Student: How can a small protein grip a surface where exposed leucines and valines lie among charges of both signs? The target is a carbonic anhydrase from Clostridia, and the binder has 65 residues.

Target: MSRCHACVLTCMDYRIQYPVSRWLENKGLKENYDYIALPGASRNFLSEGKVAMIETSIRLHQIKEVYLIHHEDCGAYGLGNLPVEEQLKRQEEDMRQAAQVIKARYPHLVIHLVFVHLDGSILEV

Starting binder: SLRERIRRLDNRVTETYERPIMRRIRRLKNSDDPGERERGDRYYRIMYRIHRAVARLFNRLYDAA

Predicted complex (target, then binder):
């Protein structure tokens, strides 16, 4: 029976791939998460209130946790000219709404909201 | 192991200190009182920078382990 601990939904942006994978390994998740990379990351859950992108991970791998990962200078937001604190503030609203959509269907999942800076520093929100 | 101890400290800093502080700051930023909103904005900028510095420190600790 195949299992992994987490599902990671992140942005496709090439600049964050290494920092994200390193951070997940440091958190103890090496080889223990499904990986989904989309432009705009968790913003994709908001247009129809659907969590279909992670449901395969939930059903087949019995995940316990979800990581929603957004980043500085995300092209899907077009806010790169703003101070980074303001970029996070705007993206945090979307991440919290996406978490609510997930929790409505899967209240047992632990959800992490994560923001990646281009210098490689990563914060949980 | 050393790496596991670093991870436990990292998680404690995040869950016990950073997230509760930011929740309180967000409450101020959303207050009906303009003075509280202004304080919340100042605290947010300060604590955000501190938390980023802490995140960079943990990157160095993990690299050394």
């Amino acid at each position: 029976m195949s299992r992994c601990h987490a599902c990671v939904l992140t942005c496709m942006d090439y600049r964050i791939q290494y920092p994200v994978s390193r951070w997940l390994e440091n958190k103890g998740l090496k080889e223990n998460y499904d990986y989904i990379a989309l432009p705009g990351a968790s913003r994709n859950f908001l247009s129809e209130g659907k969590v279909a992108m992670i449901e395969t991970s939930i059903r087949l791998h019995q995940i316990k946790e979800v990581y929603l990962i957004h980043h500085e200078d995300c092209g899907a937001y077009g806010l790169g000219n703003l101070p980074v604190e303001e970029q996070l503030k705007r993206q945090e609203e979307d991440m919290r709404q996406a978490a609510q959509v997930i929790k409505a269907r899967y209240p047992h999942l632990v959800i992490h909201l994560v923001f990646v800076h281009l210098d490689g520093s990563i914060l949980e929100v | 192991s050393l790496r596991e101890r670093i991870r436990r400290l990292d998680n404690r800093v995040t869950e016990t200190y950073e997230r509760p502080i930011m929740r309180r700051i967000r409450r101020l930023k959303n207050s009906d009182d303009p003075g509280e909103r202004e304080r919340g904005d100042r605290y947010y900028r300060i604590m955000y920078r501190i938390h980023r510095a802490v995140a960079r420190l943990f990157n160095r600790l993990y690299d050394a382990a």

Tutor: It has to cover the greasy side chains while leaving the charged ones a partner or access to water. Here, binder helix 1 runs past target Asn26, Lys27, Glu124 and Glu92, while helix 2 meets target Leu88, His117, Asp119 and Leu123. All structures and shifts in binding discussed here come from computation, not experiment.

Student: What does the binder mutant Arg7Gln + His51Tyr + Arg52Glu do?

Tutor: It scores far below the starting design, with no reliable placement on the target. Binder Arg52 normally lies against target His117, hydrogen-bonds to Ser121 and pairs with Asp119. Glutamate would probably repel that aspartate, though the other mutations may contribute.

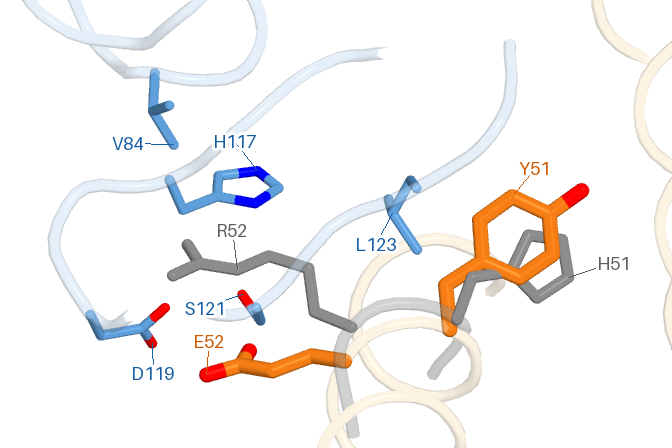
Arg52Glu and His51Tyr are overlaid on the starting pose near target Asp119 and Leu123, with old side chains gray, new ones orange and target residues blue. These views use one predicted model apiece and draw its polar contacts as dashes; only those that persist from model to model count as bonds in the text.

Student: And Glu15Met + Tyr44Phe?

Tutor: This scores above the start and becomes the current lead. Binder Glu15 sits near target Glu124, so methionine plausibly relieves repulsion, despite making no lasting contact itself. On helix 2, Phe44 rests against target Leu88, which the tyrosine only grazes. Either mutation could supply the gain.

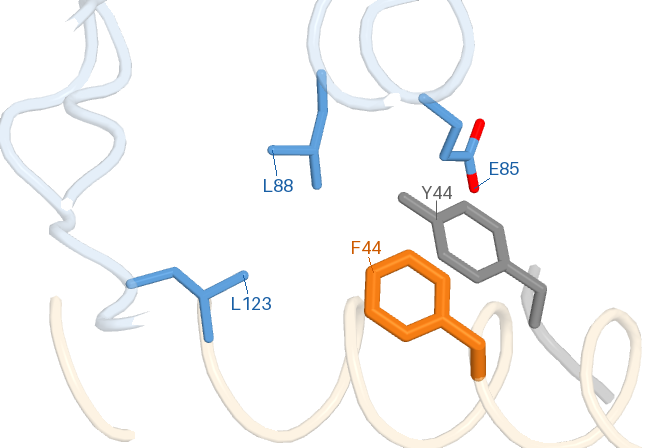
Tyr44Phe is shown beside target Glu85, Leu88 and Leu123.

Student: How about Arg7Tyr + Tyr48Lys + Asp63Phe?

Tutor: It scores far below the current lead, and its position is uncertain. Binder Tyr48 covers target Val84, Glu85, Leu88 and Leu123 and hydrogen-bonds to His117, a setting that probably suits charged lysine poorly. Replacing binder Asp63 also removes the salt-bridge partner of target Arg22.

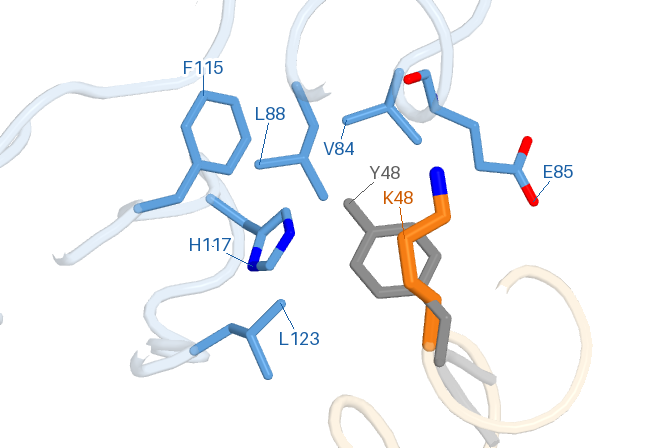
Tyr48Lys is overlaid on the earlier pose among target Leu88, His117 and Leu123.

Student: What comes of Arg26Tyr + Asp32Ser + His51Met?

Tutor: A score far below the lead, without a trustworthy pose. Binder Arg26 and His51 hydrogen-bond to the target backbone at Val125 and Ile122, respectively, while loop residue Asp32 has no regular partner. Losing those bonds might matter, but the cause is unclear.

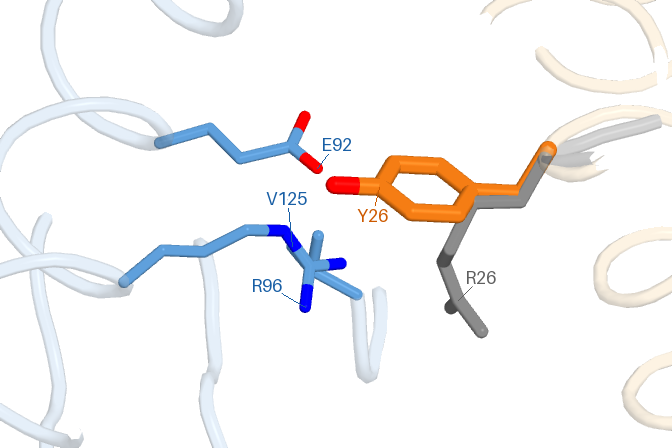
Arg26Tyr is overlaid on the earlier pose near target Glu92, Arg96 and Val125.

Student: And Arg12Phe + Glu18Gly + Arg26Tyr?

Tutor: That mutant scores above the lead and replaces it. Binder Tyr26 hydrogen-bonds to target Glu92 and lies against Val125, without arginine's positive charge beside target Arg96. Binder Arg19 also gains a bond to the backbone of target Glu124. Positions 12 and 18 make no persistent contact, but could act indirectly, so tyrosine cannot take sole credit.

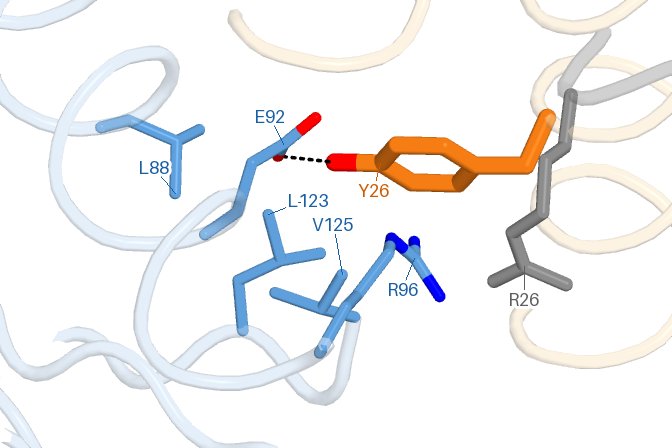
Arg26Tyr appears with target Glu92, Arg96 and Val125.

Student: What about Lys29Arg + Asp32Ser + His51Met?

Tutor: It scores above the lead, so all three carry forward. The binder shifts, and its Arg29 forms a salt bridge with target Glu92 that the lysine lacks, although it also lies against like-charged Lys89. Binder Met51 gives up histidine's backbone bond but keeps touching target Leu123, a natural partner for a nonpolar chain. The lead now contains all of Arg26Tyr + Asp32Ser + His51Met, so that trio's effect evidently depends on the surrounding sequence.

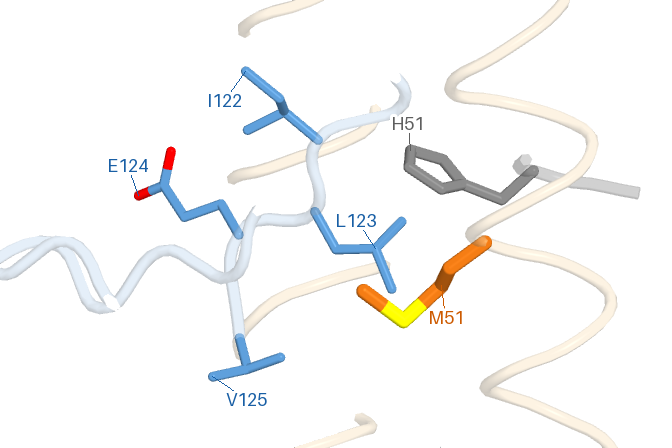
His51Met is shown beside target Ile122 and Leu123.

Student: How does Met22Phe + Phe44Ile fare?

Tutor: Far below the current lead, with no dependable pose. Binder Met22 touches target Val125, and binder Phe44 now spans target Glu85, Leu88 and Lys89. A rigid ring may crowd the first spot, or branched isoleucine may cover the second poorly.

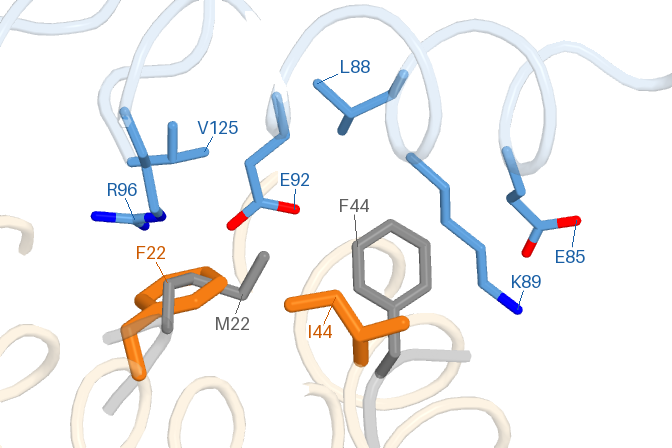
Phe44Ile and Met22Phe are overlaid on the earlier pose near target Leu88 and Val125.

Student: And Phe44Val + Ala55Gly + Tyr62Arg?

Tutor: This scores far below the lead and cannot be placed reliably. Valine offers target Leu88 less surface than phenylalanine does, glycine may loosen helix 2, and arginine replaces the ring lying against target Asn26. Any of these could hurt.

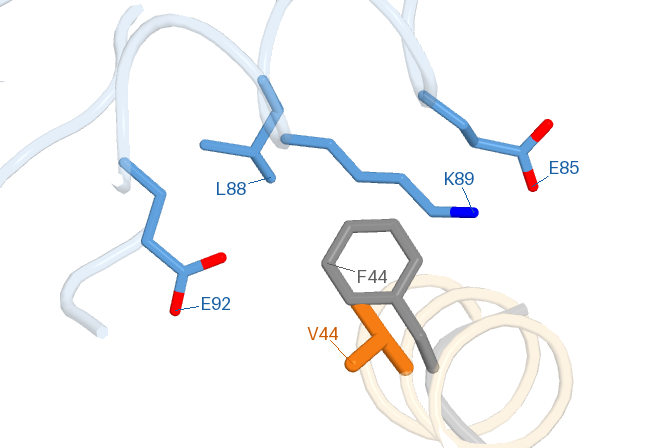
Phe44Val is overlaid on the earlier pose beside target Glu85, Leu88 and Lys89.

Student: What happens with Tyr26Arg + Tyr62Leu?

Tutor: The score falls far below the lead's. Binder Tyr26 lies across target Glu92, Glu93 and Arg96. Arginine gains a salt bridge to that glutamate at 92, but repulsion from target Arg96 may offset it. Binder Leu62 still touches target Asn26, while binder Asp10 loses its bridge to target Lys27.

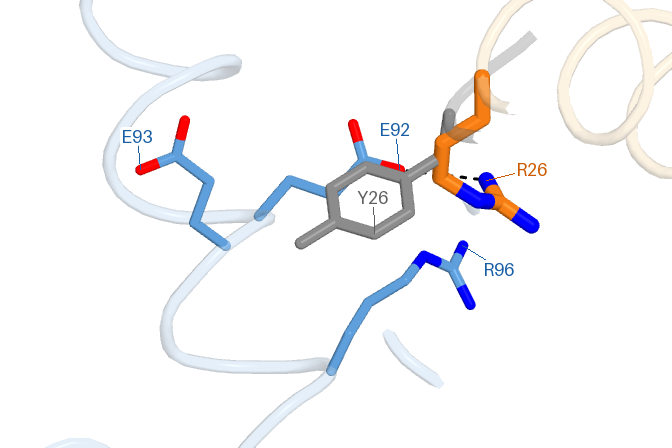
Tyr26Arg appears with target Glu92, Glu93 and Arg96.

Student: And Asp41His + Tyr62Gly?

Tutor: The pair scores far below the lead. At binder position 41, a salt bridge to target Lys89 becomes a hydrogen bond, which is probably weaker. Glycine loses the tyrosine's contact with target Asn26 and only brushes Arg22.

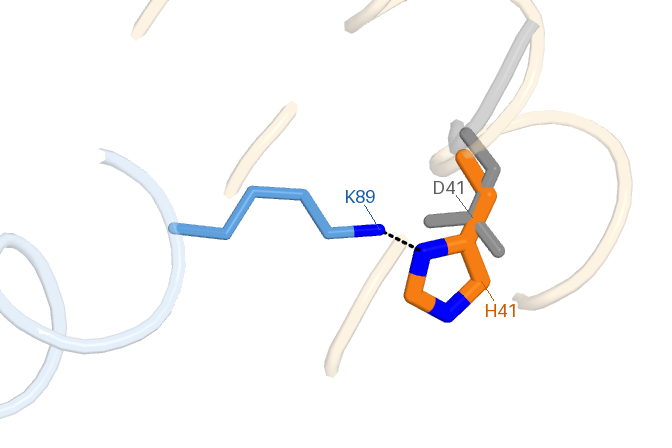
Asp41His is shown with target Lys89.

Student: What of Asp10Glu + Met22Lys + Tyr48His?

Tutor: It lands far below the lead. Binder Glu10 keeps the charge but loses the bridge to target Lys27. Binder Lys22 bonds to the backbone of target Glu124, yet brings charge beside nonpolar Val125. Binder His48 hydrogen-bonds to target Glu85 and His117 but no longer reaches Leu123, suggesting that extra polar bonds do not repay the lost contacts.

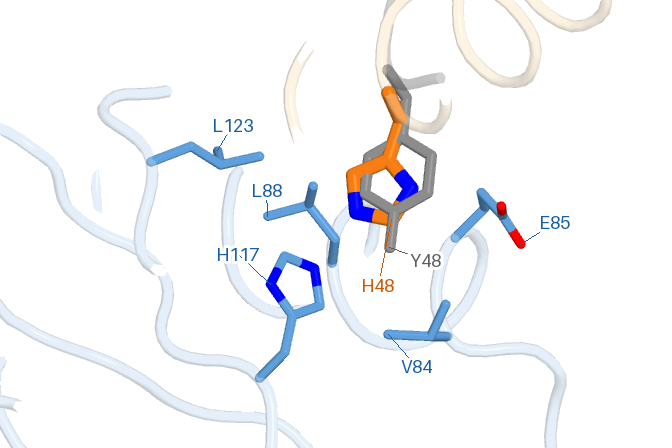
Tyr48His sits among target Glu85, His117 and Leu123.

Student: And Asp10Glu + Tyr48Asp?

Tutor: Its score is far below the lead's. The binder adopts a different pose, with its Glu10 paired to target Lys27 and its Asp48 to target Arg22. A short acid probably cannot replace a ring on the largely nonpolar patch around target Leu88.

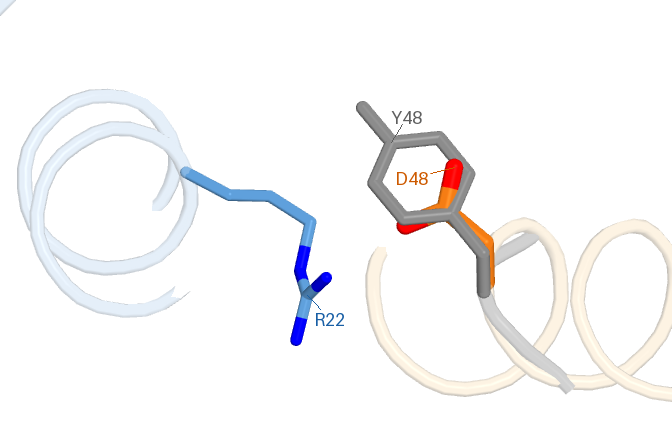
Tyr48Asp is shown near target Arg22, with the old binder overlaid on the new pose.

Student: How about Asp10Pro + Tyr26Val + Asn59Asp?

Tutor: Far below the lead, and no convincing complex emerges. Proline cannot pair with target Lys27 and may disrupt helix 1. Valine has less reach toward target Glu92 and Arg96, and aspartate may spoil binder Asn59's bond to the backbone of target Gly120.

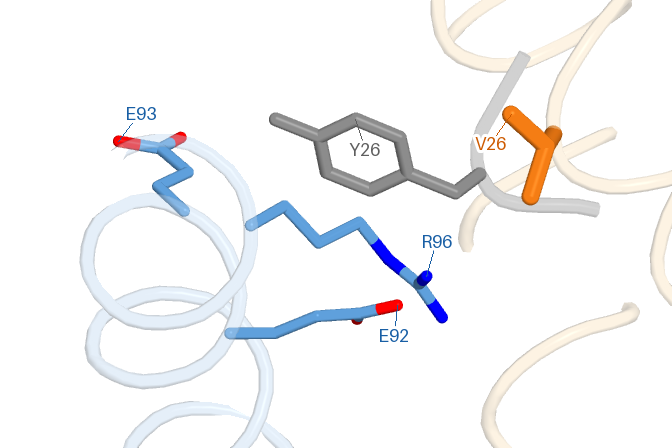
Tyr26Val is overlaid on the earlier pose near target Glu92, Glu93 and Arg96.

Student: What does Arg29Ala + Arg52Gly give?

Tutor: A score far below the lead, with the pose unresolved. The binder loses the arginines that pair with target Glu92 and Asp119, plausibly removing an anchor from each helix.

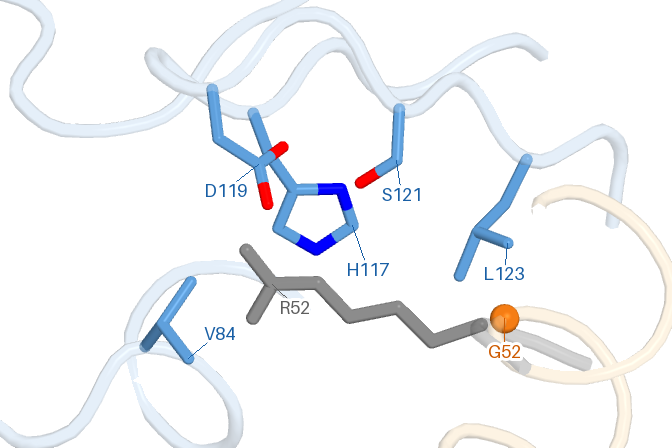
Arg52Gly is overlaid on the earlier pose beside target His117, Asp119 and Ser121.

Student: And Tyr26Arg + Arg29Lys + Phe44Tyr?

Tutor: Together they score far below the lead. Binder Arg26 again pairs with target Glu92 while meeting like-charged Arg96, and binder Lys29 loses the arginine's salt bridge. Binder Tyr44 keeps target Leu88 and bonds to Glu92, but gives up Glu85 and Lys89. Binder Arg19 also loses contacts with target Ile111, Glu124 and Val125, so the cost may be spread around.

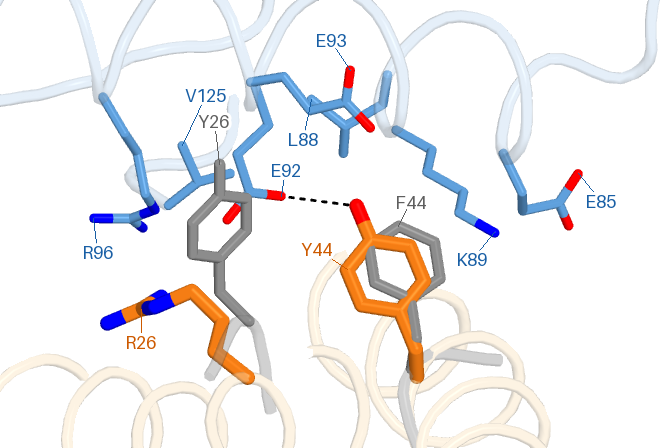
Phe44Tyr and Tyr26Arg appear with target Leu88, Glu92 and Arg96.

Student: What about Arg29Asp + Tyr48Trp + Ala55Trp?

Tutor: That scores far below the lead, with no credible placement. Aspartate would face the negative charge of target Glu92. Tryptophan may be too bulky for the site that binder Tyr48 fills, or for position 55, where alanine skims target Ser121, Ile122 and Leu123.

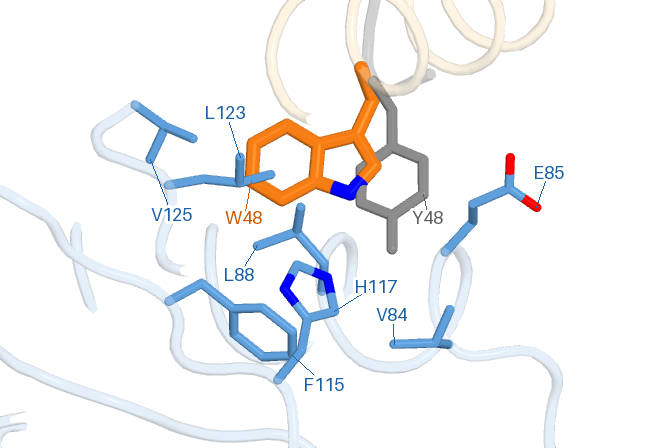
Tyr48Trp is overlaid on the earlier pose among target Leu88, His117 and Leu123.

Student: Which design is best overall?

Tutor: The one carrying Arg12Phe + Glu15Met + Glu18Gly + Arg26Tyr + Lys29Arg + Asp32Ser + Tyr44Phe + His51Met. It scores far above the start, and its interface is predicted with confidence.

Final binder: SLRERIRRLDNFVTMTYGRPIMRRIYRLRNSSDPGERERGDRYFRIMYRIMRAVARLFNRLYDAA

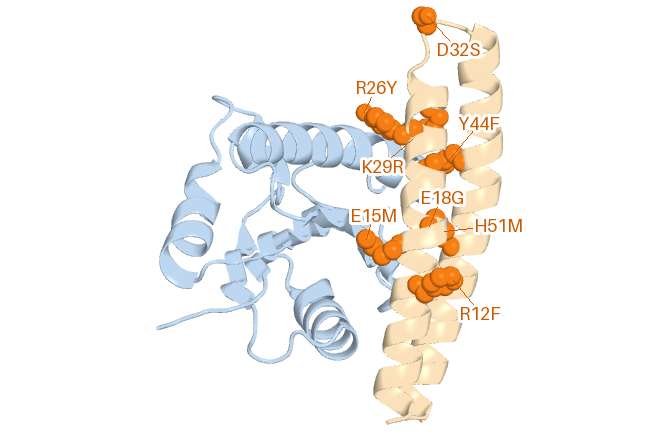
The whole complex shows the target in pale blue and the binder in pale orange, with side chains that differ from the start as orange spheres.

Student: So what does this target want from a binder?

Tutor: The predictions favor an aromatic and nonpolar center, with binder Phe44 and Tyr48 over target Leu88, binder Met51 on target Leu123, and binder Met22 on target Val125. Beside it, they favor a neutral ring, binder Tyr26, where target Glu92 and Arg96 present opposite charges.

Around that center, they favor matched charges: binder Arg29 for target Glu92, binder Arg52 and Arg56 for target Asp119, and binder Asp10, Asp41 and Asp63 for target Lys27, Lys89 and Arg22, respectively.

They argue against replacing binder Tyr48, shrinking Phe44, facing target acids with acids, or putting glycine or proline at helical contact positions. Because the mutations come in groups, each of these preferences remains an inference.